Scientist: The target is tyrosyl-tRNA synthetase from Pseudomonadota, the enzyme that loads tyrosine onto its tRNA, and this may be only one domain of it. Target sequence: MKILLAKEIIARFHTEADADAAEQEFINRFQKGAMPEEMPEFTFEAGIAITNLLKDAGLVNSTSDAMRMIRQGAVKQDGEKVEDTKLVPAAGTAVYQVGKRKFARVTIS
The starting antibody, VH then VL: VH: EVQLVESGGGLVQPGGSLRLSCAASGFTLGIYEIHWVRQAPGKGLEWVASILSYKGSTSYADSVKGRFTISADTSKNTAYLQMNSLRAEDTAVYYCARERYDFRTLRRTGFFQYWGQGTLVTVSS VL: DIQMTQSPSSLSASVGDRVTITCRASQSILNYLAWYQQKPGSAPSLLIYSASSLQSGVPSRFSGSRSGTDFTLTISSLQPEDFATYYCQQSFLDDGGTFGQGTKVEIK

In silico complex, binder last:
């Protein structure tokens, strides 16, 4: 259920008008002195495999790409390289990264 | 209208210093990552440095690390590149660029959506 | 480090020709690739981002595609204003990304 909330927020800003509105919302928070959130957040049930986690968190477009990214050393969990394409992450919260620029905070419950 | 205007280029001897300015208009500089990208005469493009002011984060290419310092003054909506210990290989047109940011997905893209017209730095012995 | 190999380094073409420029990444960069156009004496301008998305205001004769680590910029019918140098750029693994060496498109 919590995964739906994060995806709902992203889905609300699909069009060019939505992109402009999202930018203006960010500017408004910045001008009020609030530091905006920098990465999307997701919650998944225990048992999700790393490749599905990376896809469902929007870090890759397919599980095949997830496997490829892990094999080339481009995936990190809390800053540590993920080497096992069959990893099933433990319960808890961690930051996942693909490449230099894609991050997601993921909670497994 | 988004604009970036570079200034401060010129002729300098090796070992010298220059400070480049990138004056921004039409957007809030502090929430966008601002980059310097250079182009040696007749050559391709090379990334130099970046700053994201609201987070206080900076990054540098290895070729300039320790010699160049990027900074910003959000009250003037201007970014700067302080260039010290200049070398002949630093001769280039220096462009200021704004990174495209996806506010809908909170994803940084690393793509340069807007560019200034550049300022020439010549380092000549 | 990711190497971006752009080809050809130059080409000659006539107005109306279909032009194809390729860029190959040394490893997978997903769709983290942009194409830029640079006219003599001017700054680069963004044409294509995320491999295939057309930047606002760019004519529809420009398109981008990806096959694995091979990326293609296509100009479907070359116009006089399209004679320029084109650069690809990956933004996947480093802070500022890596540019290809450029492709100069000249009038025949």
């Amino acid at each position: 259920m919590k995964i739906l909330l994060a995806k709902e927020i992203i889905a609300r800003f699909h069009t060019e008008a939505d992109a402009d509105a999202a930018e203006q919302e960010f500017i408004n928070r910045f001008q009020k002195g609030a530091m905006p959130e920098e990465m999307p957040e997701f919650t998944f049930e225990a048992g999700i495999a790393i490749t599905n986690l990376l896809k469902d968190a929007g870090l890759v477009n397919s599980t095949s790409d997830a496997m490829r990214m892990i094999r080339q050393g481009a995936v990190k969990q809390d800053g540590e390289k993920v080497e096992d394409t069959k990893l099933v992450p433990a319960a808890g919260t961690a930051v996942y990264q693909v490449g230099k620029r894609k991050f997601a905070r993921v909670t497994i419950s | 209208e988004v604009q970036l205007v570079e200034s401060g280029g010129g002729l300098v001897q090796p070992g010298g210093s220059l400070r480049l300015s990138c004056a921004a208009s039409g957007f809030t500089l502090g929430i966008y990552e601002i980059h310097w990208v250079r182009q040696a005469p007749g050559k391709g493009l090379e990334w130099v440095a970046s700053i994201l002011s609201y987070k206080g984060s900076t990054s540098y290419a290895d070729s300039v690390k320790g010699r160049f310092t990027i900074s910003a003054d959000t009250s003037k909506n201007t970014a700067y590149l302080q260039m010290n210990s200049l070398r002949a290989e630093d001769t280039a047109v220096y462009y200021c660029a704004r990174e495209r940011y996806d506010f809908r997905t909170l994803r940084r893209t690393g793509f340069f959506q807007y560019w200034g017209q550049g300022t020439l730095v010549t380092v000549s012995s | 480090d990711i190497q971006m190999t752009q080809s050809p380094s130059s080409l000659s073409a006539s107005v109306g020709d279909r032009v194809t420029i390729t860029c190959r990444a040394s490893q997978s960069i997903l769709n983290y690739l942009a194409w830029y156009q640079q006219k003599p004496g001017s700054a680069p301008s963004l044409l294509i981002y995320s491999a295939s998305s057309l930047q606002s205001g760019v004519p529809s004769r420009f398109s981008g595609s990806r096959s694995g680590t091979d990326f293609t910029l296509t100009i479907s019918s070359l116009q006089p204003e399209d004679f320029a140098t084109y650069y690809c750029q990956q933004s996947f693994l480093d802070d500022g990304g890596t540019f290809g060496q450029g492709t100069k498109v000249e009038i025949k």
Where does it sit?

Colleague: Across a mixed surface. VH covers a greasy helical patch on the target, around A22, F26, I27 and F30, plus the loop from M35 to P40. VL covers D65, M69 and Q72 on another helix, and shares with VH the basic stretch K100, R101, K102. Numbers simply count along each chain. Every verdict on binding here is a forecast from a computed rating of a modelled interface; the structures are models too, and nothing has been measured.

Scientist: Take a mutant with four mutations: in VH CDR-H3, F to Q at position 103 and T to S at position 109; in VL, Y to H at position 32 in CDR-L1 and F to S at position 92 in CDR-L3. How does it fare?

Colleague: It falls far behind the start in the prediction, so the start stays the baseline. There, VH F103 packs against the target's A22, E23 and F26, VL F92 lies on M69, A74, V98 and G99, and VL Y32 covers K102; VH T109 only grazes R101. The model finds no trustworthy placement for the mutant. Losing two greasy aromatic rings probably hurts, but the four mutations can't be separated.

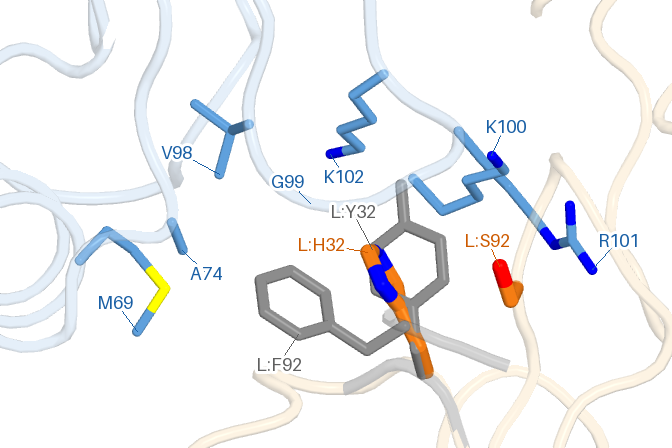
VL F92S and Y32H near target residues M69, A74, V98 and K102, with the old side chains gray, the new ones orange and the target blue, the mutant laid onto the earlier design's pose. In every panel, a dashed line is a polar contact in that particular model; the discussion ignores those that don't recur across predictions.

Scientist: What about three in VH: Y to F at position 54 in CDR-H2, with Y to N at position 101 and F to L at position 103 in CDR-H3?

Colleague: This one is predicted to destabilize the complex badly, and the baseline holds. Y54 packs on F26, F30, M35 and P36 of the target, F103 sits on A22, E23 and F26, and Y101 makes only glancing contact with F26 and E38. The mutant's pose is too uncertain to read. Less aromatic surface against this patch is a plausible cause, though no single mutation can be blamed.

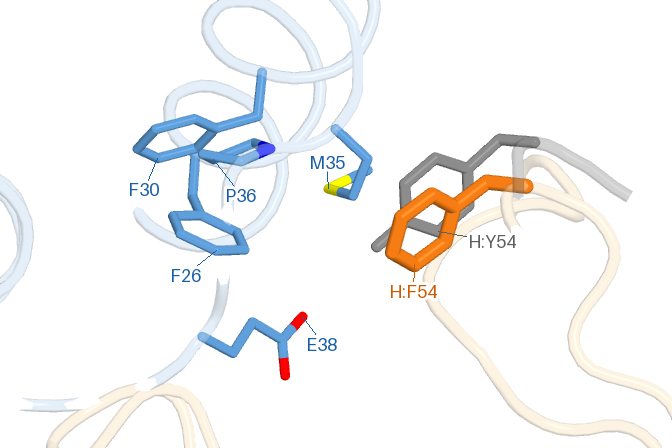
VH Y54F beside target residues F26, F30, M35, P36 and E38.

Scientist: Now a single mutation, R to D at position 107 in CDR-H3 of VH.

Colleague: That mutant is a better predicted binder, and it becomes the baseline. R107 packed on P40 and its side chain hydrogen-bonded to the backbone of A57 and F103. D107 instead packs on the target's K102 and forms a salt bridge with it. Swapping a positive charge for a negative one beside a lysine likely helps. Elsewhere, VH E33 gains a salt bridge with R101, while VH K55 loses its packing on E38.

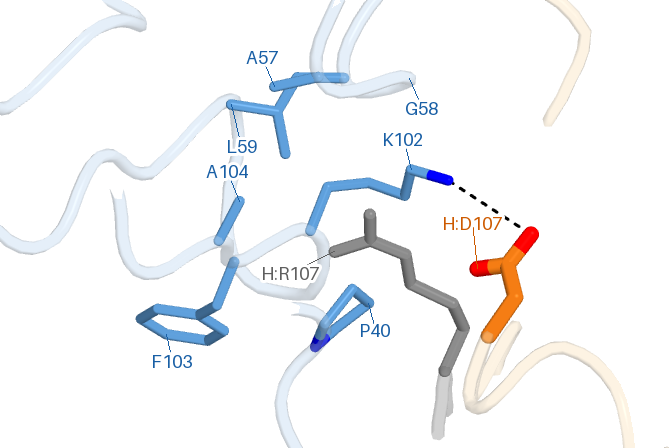
VH R107D near target residues P40, A57, L59, K102 and F103.

Scientist: On that new baseline, D to N at position 94 in CDR-L3 of VL?

Colleague: No real change in predicted binding, so the baseline stays. D94 merely brushes the target's K100, and N94 does the same. With so light a contact, removing the charge probably matters little. Some VH contacts do shift: Y54 regains packing on F26 and P36, while Y54 and Y101 both lose hydrogen bonds to E38.

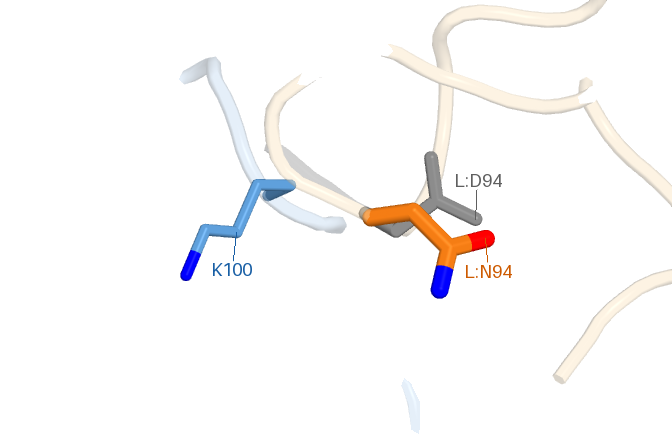
VL D94N near target residue K100.

Scientist: And three together: R to Y at position 108 in VH CDR-H3, with F to M at position 92 and D to W at position 94 in VL CDR-L3?

Colleague: Far behind in the prediction; the baseline is unchanged. R108 had packed on the target's E38 with a salt bridge to it, and its backbone hydrogen-bonded to R101. F92 packed on M69, V98 and G99 and paired backbone to backbone with K100, while D94 barely met K100. No dependable pose emerges for the mutant. Tyrosine can't replace the arginine's charge opposite E38, which may contribute, but the three mutations remain entangled.

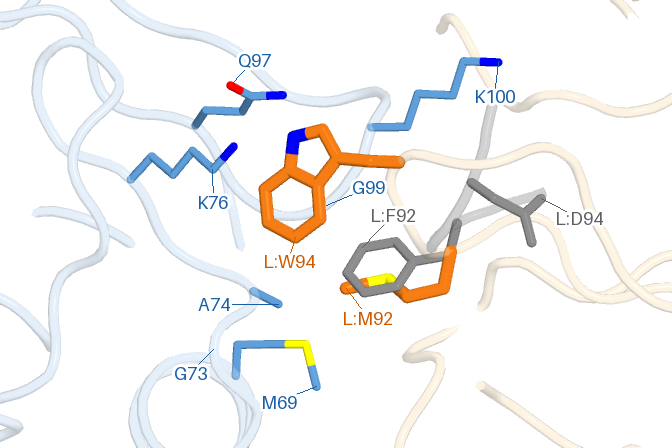
VL F92M and D94W near target residues M69, A74, G99 and K100.

Scientist: Next, E to W at position 99 in CDR-H3 of VH, alone.

Colleague: Binding is predicted to diminish sharply, and this mutation is not kept. The contacts don't say why: E99 has no steady partner on the target, and the model can't place the mutant with confidence. Trading a charged side chain for a large ring might disturb the loop itself, but that is a guess.

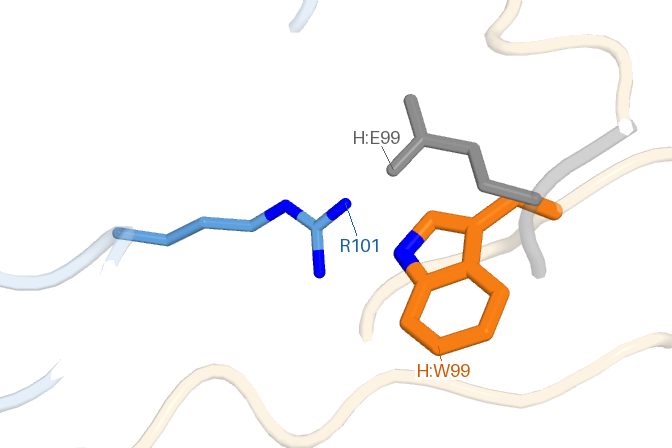
VH E99W near target residue R101.

Scientist: Then four: in VH CDR-H3, D to R at position 102 and T to A at position 109; in VL CDR-L3, F to T at position 92 and L to W at position 93.

Colleague: A much poorer predicted binder, so the baseline stands, even though some contacts look attractive. R102 forms a salt bridge with the target's E16, where D102 only grazed A19, and W93 packs on Q72 and A74, where L93 had slight contact with Q72 and K100. A109 touches R101 as lightly as T109 did. T92, though, keeps only the backbone pairing with K100 and loses the packing on M69, V98 and G99. VH R104 also lets go of D18 and A19, and VH D107 stops packing on K102. The lost greasy contact under F92 may outweigh the gains, but the group hides each mutation's share.

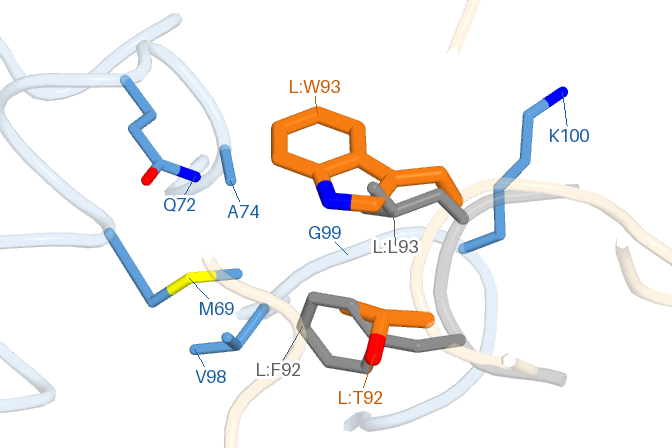
VL F92T and L93W near target residues M69, Q72, A74, V98 and K100.

Scientist: N to D at position 31 in CDR-L1 of VL?

Colleague: Level with the baseline in the prediction, so it isn't carried forward. N31 has no steady contact, whereas D31 hydrogen-bonds to the target's N61. One extra polar contact seems to add little by itself here.

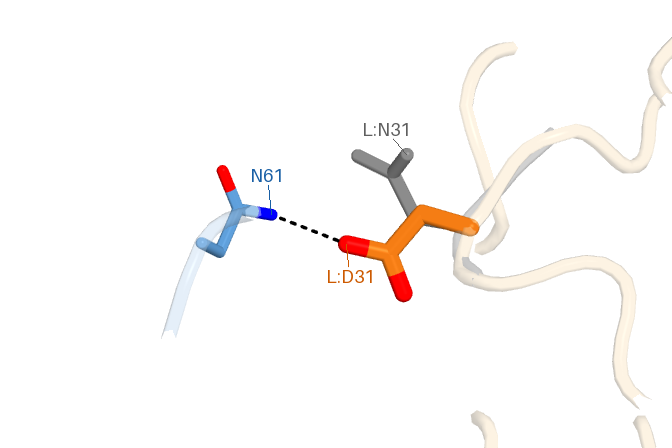
VL N31D near target residue N61.

Scientist: What of R to K at position 104 in VH CDR-H3, combined with L to E at position 30 and Y to D at position 32 in VL CDR-L1?

Colleague: It is predicted to destabilize the complex strongly, and the baseline stays. R104 packed on the target's F13, T15, D18 and A19, bonded to the backbone of T15 and bridged to E16. VL L30 packed on D65 and M69, and VL Y32 on K102. The mutant has no pose worth trusting. E30 would bring a negative charge towards D65, a likely handicap, but the mutations aren't isolated.

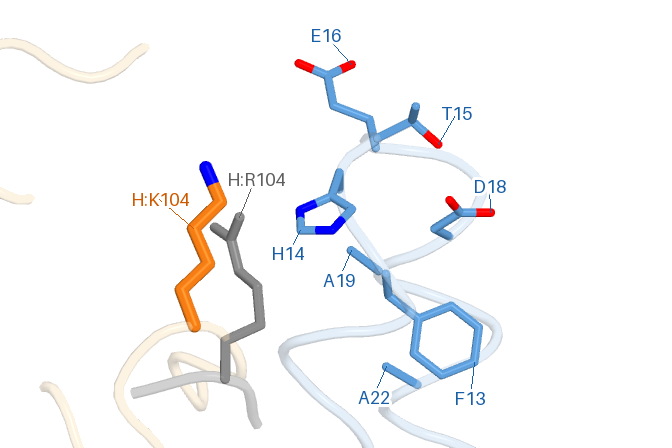
VH R104K near target residues F13, T15, E16, D18 and A19.

Scientist: And G to W at position 110 in VH CDR-H3, alone?

Colleague: Far behind again, with the baseline untouched. G110 scarcely meets the target's R101, and the mutant can't be placed reliably. A bulky ring where there was no side chain may simply lack room.

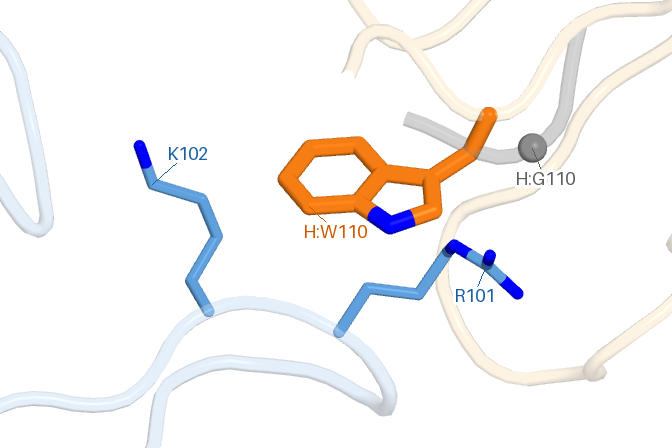
VH G110W near target residues R101 and K102, the mutant laid onto the earlier design's pose.

Scientist: Consider D to W at position 107 and Q to E at position 113 in VH CDR-H3, with Y to D at position 32 in VL CDR-L1.

Colleague: This mutant comes out ahead in the prediction, and all three mutations enter the baseline. W107 gives up D107's salt bridge with K102 but packs on the target's P40, L59, K102 and F103, and its side chain bonds to the backbone of F103. VL D32 now makes the salt bridge with K102, where Y32 had packed. Position 113 has no steady contact before or after. Broad aromatic packing plus a retained charge pair is a reasonable explanation, though the shares are unknown. The cost includes VH E33's salt bridge with R101.

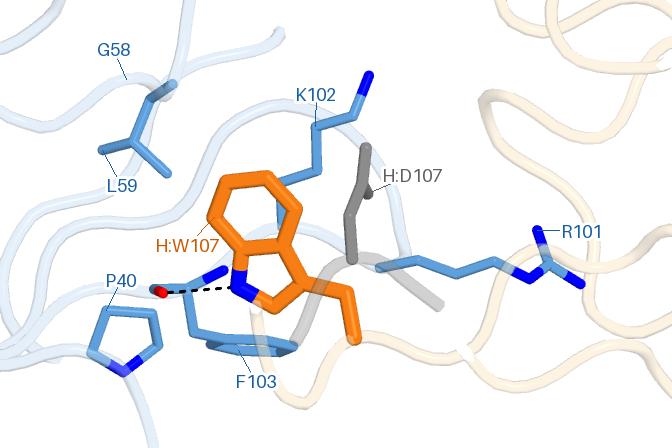
VH D107W near target residues P40, L59, K102 and F103.

Scientist: From there, G to R at position 30 in CDR-H1 and L to G at position 106 in CDR-H3, both VH, plus D to N at position 94 in VL?

Colleague: Predicted binding is about the same, so none is adopted. G30 grazed the target's F30, and R30 finds no steady contact. L106 packed on E38, and G106 just skims it. N94 keeps the backbone hydrogen bond to R101 that D94 made. A greasy leucine against an acidic residue was perhaps worth little.

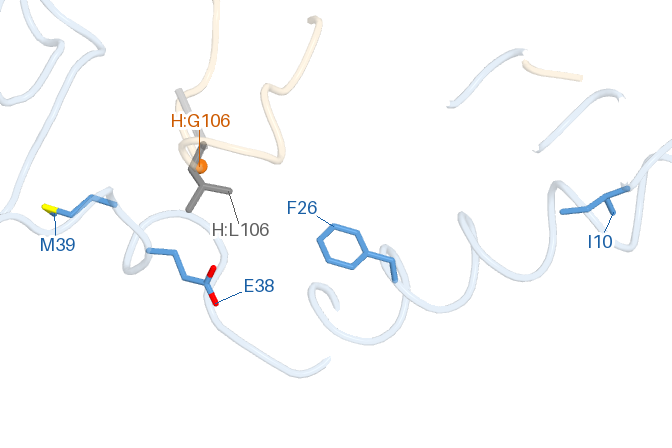
VH L106G near target residues I10, F26, E38 and M39.

Scientist: And D to N at position 94 in VL by itself, on this baseline?

Colleague: Again no meaningful difference, and the baseline remains. The bond to the target's R101 comes from the binder's backbone, so changing the side chain leaves it in place, which fits the flat result. VH L106 also picks up packing on F26.

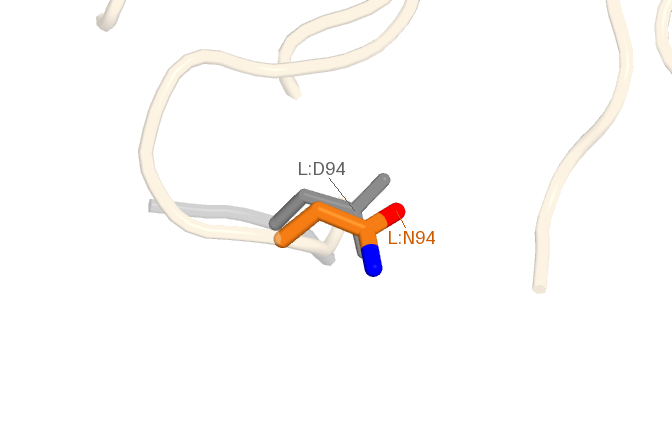
VL D94N, with no target residue close enough to be drawn.

Scientist: Now four: G to R at position 30 and L to G at position 106 in VH, with N to D at position 31 and L to W at position 93 in VL.

Colleague: The prediction favors this mutant over the baseline, and all four mutations are carried forward. R30 now packs on the target's F30, and D31 hydrogen-bonds to N61, which N31 barely touched. W93 trades L93's packing on G99 for Q72 and A74, while G106 keeps only a faint touch of E38. The wider tryptophan surface may help. Mutations at the other three positions made no difference in earlier mutants, but those had different companions or a different baseline, so the credit stays shared.

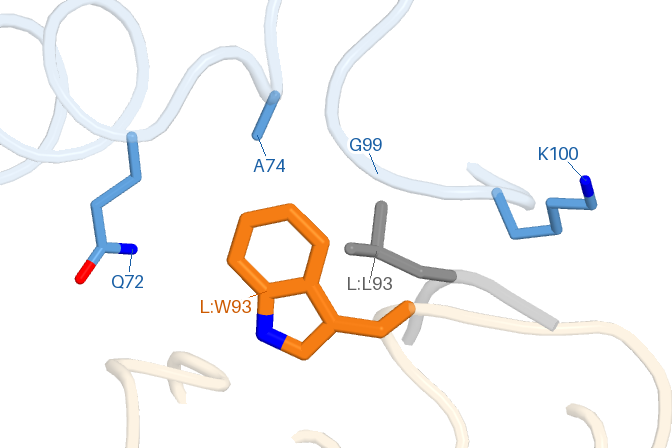
VL L93W near target residues Q72, A74, G99 and K100.

Scientist: What happens with W to F at position 107 in VH CDR-H3, S to L at position 28 in VL CDR-L1 and G to T at position 97 in VL CDR-L3?

Colleague: Predicted binding drops heavily, and the baseline stays. F107 still packs on the target's P40, L59 and K102 but loses F103, both the packing and the backbone hydrogen bond. L28 keeps R68 and adds M69, yet its backbone no longer bonds to Q72. T97 loses G97's slight touch on R101. Phenylalanine has no polar group to replace tryptophan's hydrogen bond, a probable part of the loss, though not a proven one.

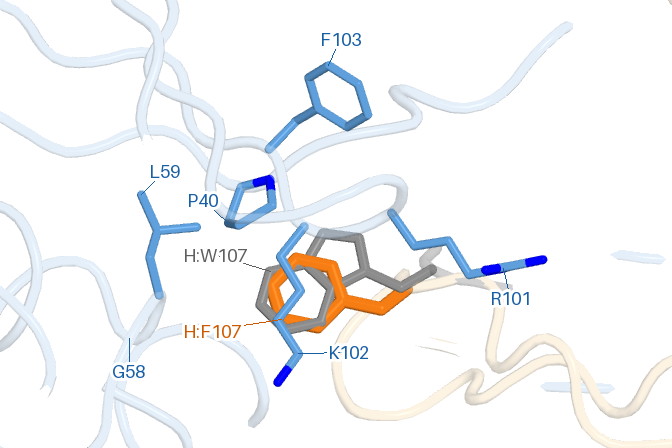
VH W107F near target residues P40, L59, K102 and F103.

Scientist: W to Y at that same position 107, alone?

Colleague: It comes out behind, though less drastically, and W107 stays. Y107 packs on the target's P40, G58, L59, K102 and A104 and bonds to the backbone of A57, but it gives up F103. VH K55 even regains contact with E38. The smaller ring may suit this pocket less well, since the number of partners doesn't explain the drop.

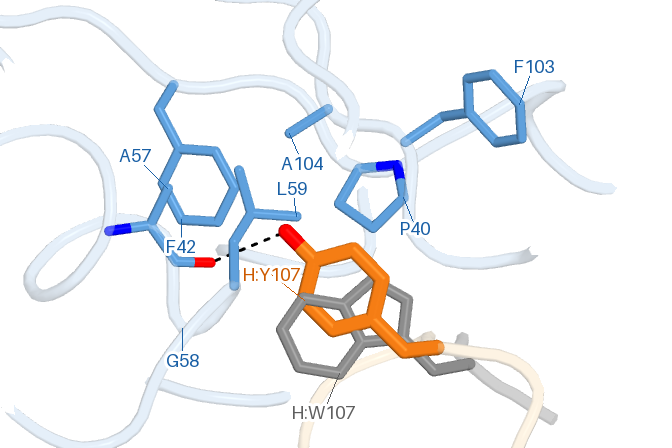
VH W107Y near target residues P40, A57, G58, L59, F103 and A104.

Scientist: And I to E at position 31 in VH CDR-H1, with F to N at position 92 and G to Y at position 96 in VL CDR-L3?

Colleague: A poorer predicted binder, so the baseline is kept. E31 holds the target's F30 and adds M35 but leaves F26 and I27. N92 gains hydrogen bonds to the backbone of V98, K100 and R101, yet loses the packing on M69, A74 and V98. Y96 loses a faint touch on R101, while VH E99 gains a salt bridge with it. Polar groups probably pay poorly for lost greasy contact here, but the three mutations came together.

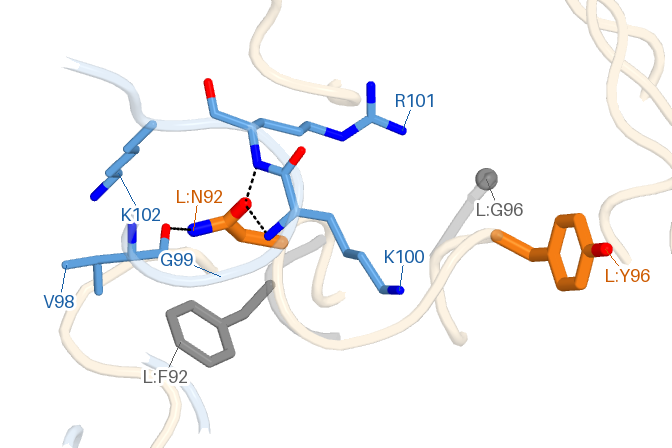
VL F92N and G96Y near target residues V98, G99, K100, R101 and K102, the old binder laid onto the new pose.

Scientist: So which design stands at the end?

Colleague: The baseline carrying R30, G106, W107 and E113 in VH and D31, D32 and W93 in VL. It is predicted to bind far better than the start. Its sequence, VH then VL: VH: EVQLVESGGGLVQPGGSLRLSCAASGFTLRIYEIHWVRQAPGKGLEWVASILSYKGSTSYADSVKGRFTISADTSKNTAYLQMNSLRAEDTAVYYCARERYDFRTGWRTGFFEYWGQGTLVTVSS VL: DIQMTQSPSSLSASVGDRVTITCRASQSILDDLAWYQQKPGSAPSLLIYSASSLQSGVPSRFSGSRSGTDFTLTISSLQPEDFATYYCQQSFWDDGGTFGQGTKVEIK

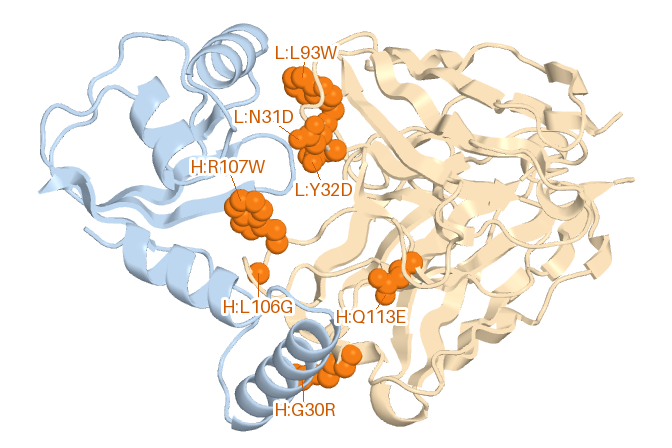
The whole final complex, target pale blue and binder pale orange, with side chains that differ from the start as orange spheres.

Scientist: What does this target want from a binder, then?

Colleague: The predictions favor greasy and aromatic side chains on the target's helical patch: I31, Y54 and F103 in VH, against A22, F26, I27 and F30. Every mutant that changes one of them falls behind, though always with other mutations alongside. VL F92 deserves the same care over M69 and V98: S, M, T and N there all sit in losing mutants, never alone.

VH position 107 is the most informative. D beats R, a mutant bringing in W beats D, and Y alone falls behind W. So favor a large aromatic that reaches P40, L59, K102 and F103. Near K102, a negative charge looks useful: D107 supplies it first, then VL D32. D32 also appears in one losing mutant, so it can't rescue poor companions. VL W93 likewise appears in both a winning and a losing group, so it is promising rather than settled.

Keep R104 in VH, which can reach F13 and the acidic E16, though its own weight is untested. VL position 94 tolerates D or N, because its bond to R101 comes from the backbone. Avoid W at VH positions 99 and 110: each alone is predicted to cost a great deal, even though neither original residue does much at the interface. A quiet position is not necessarily a free one.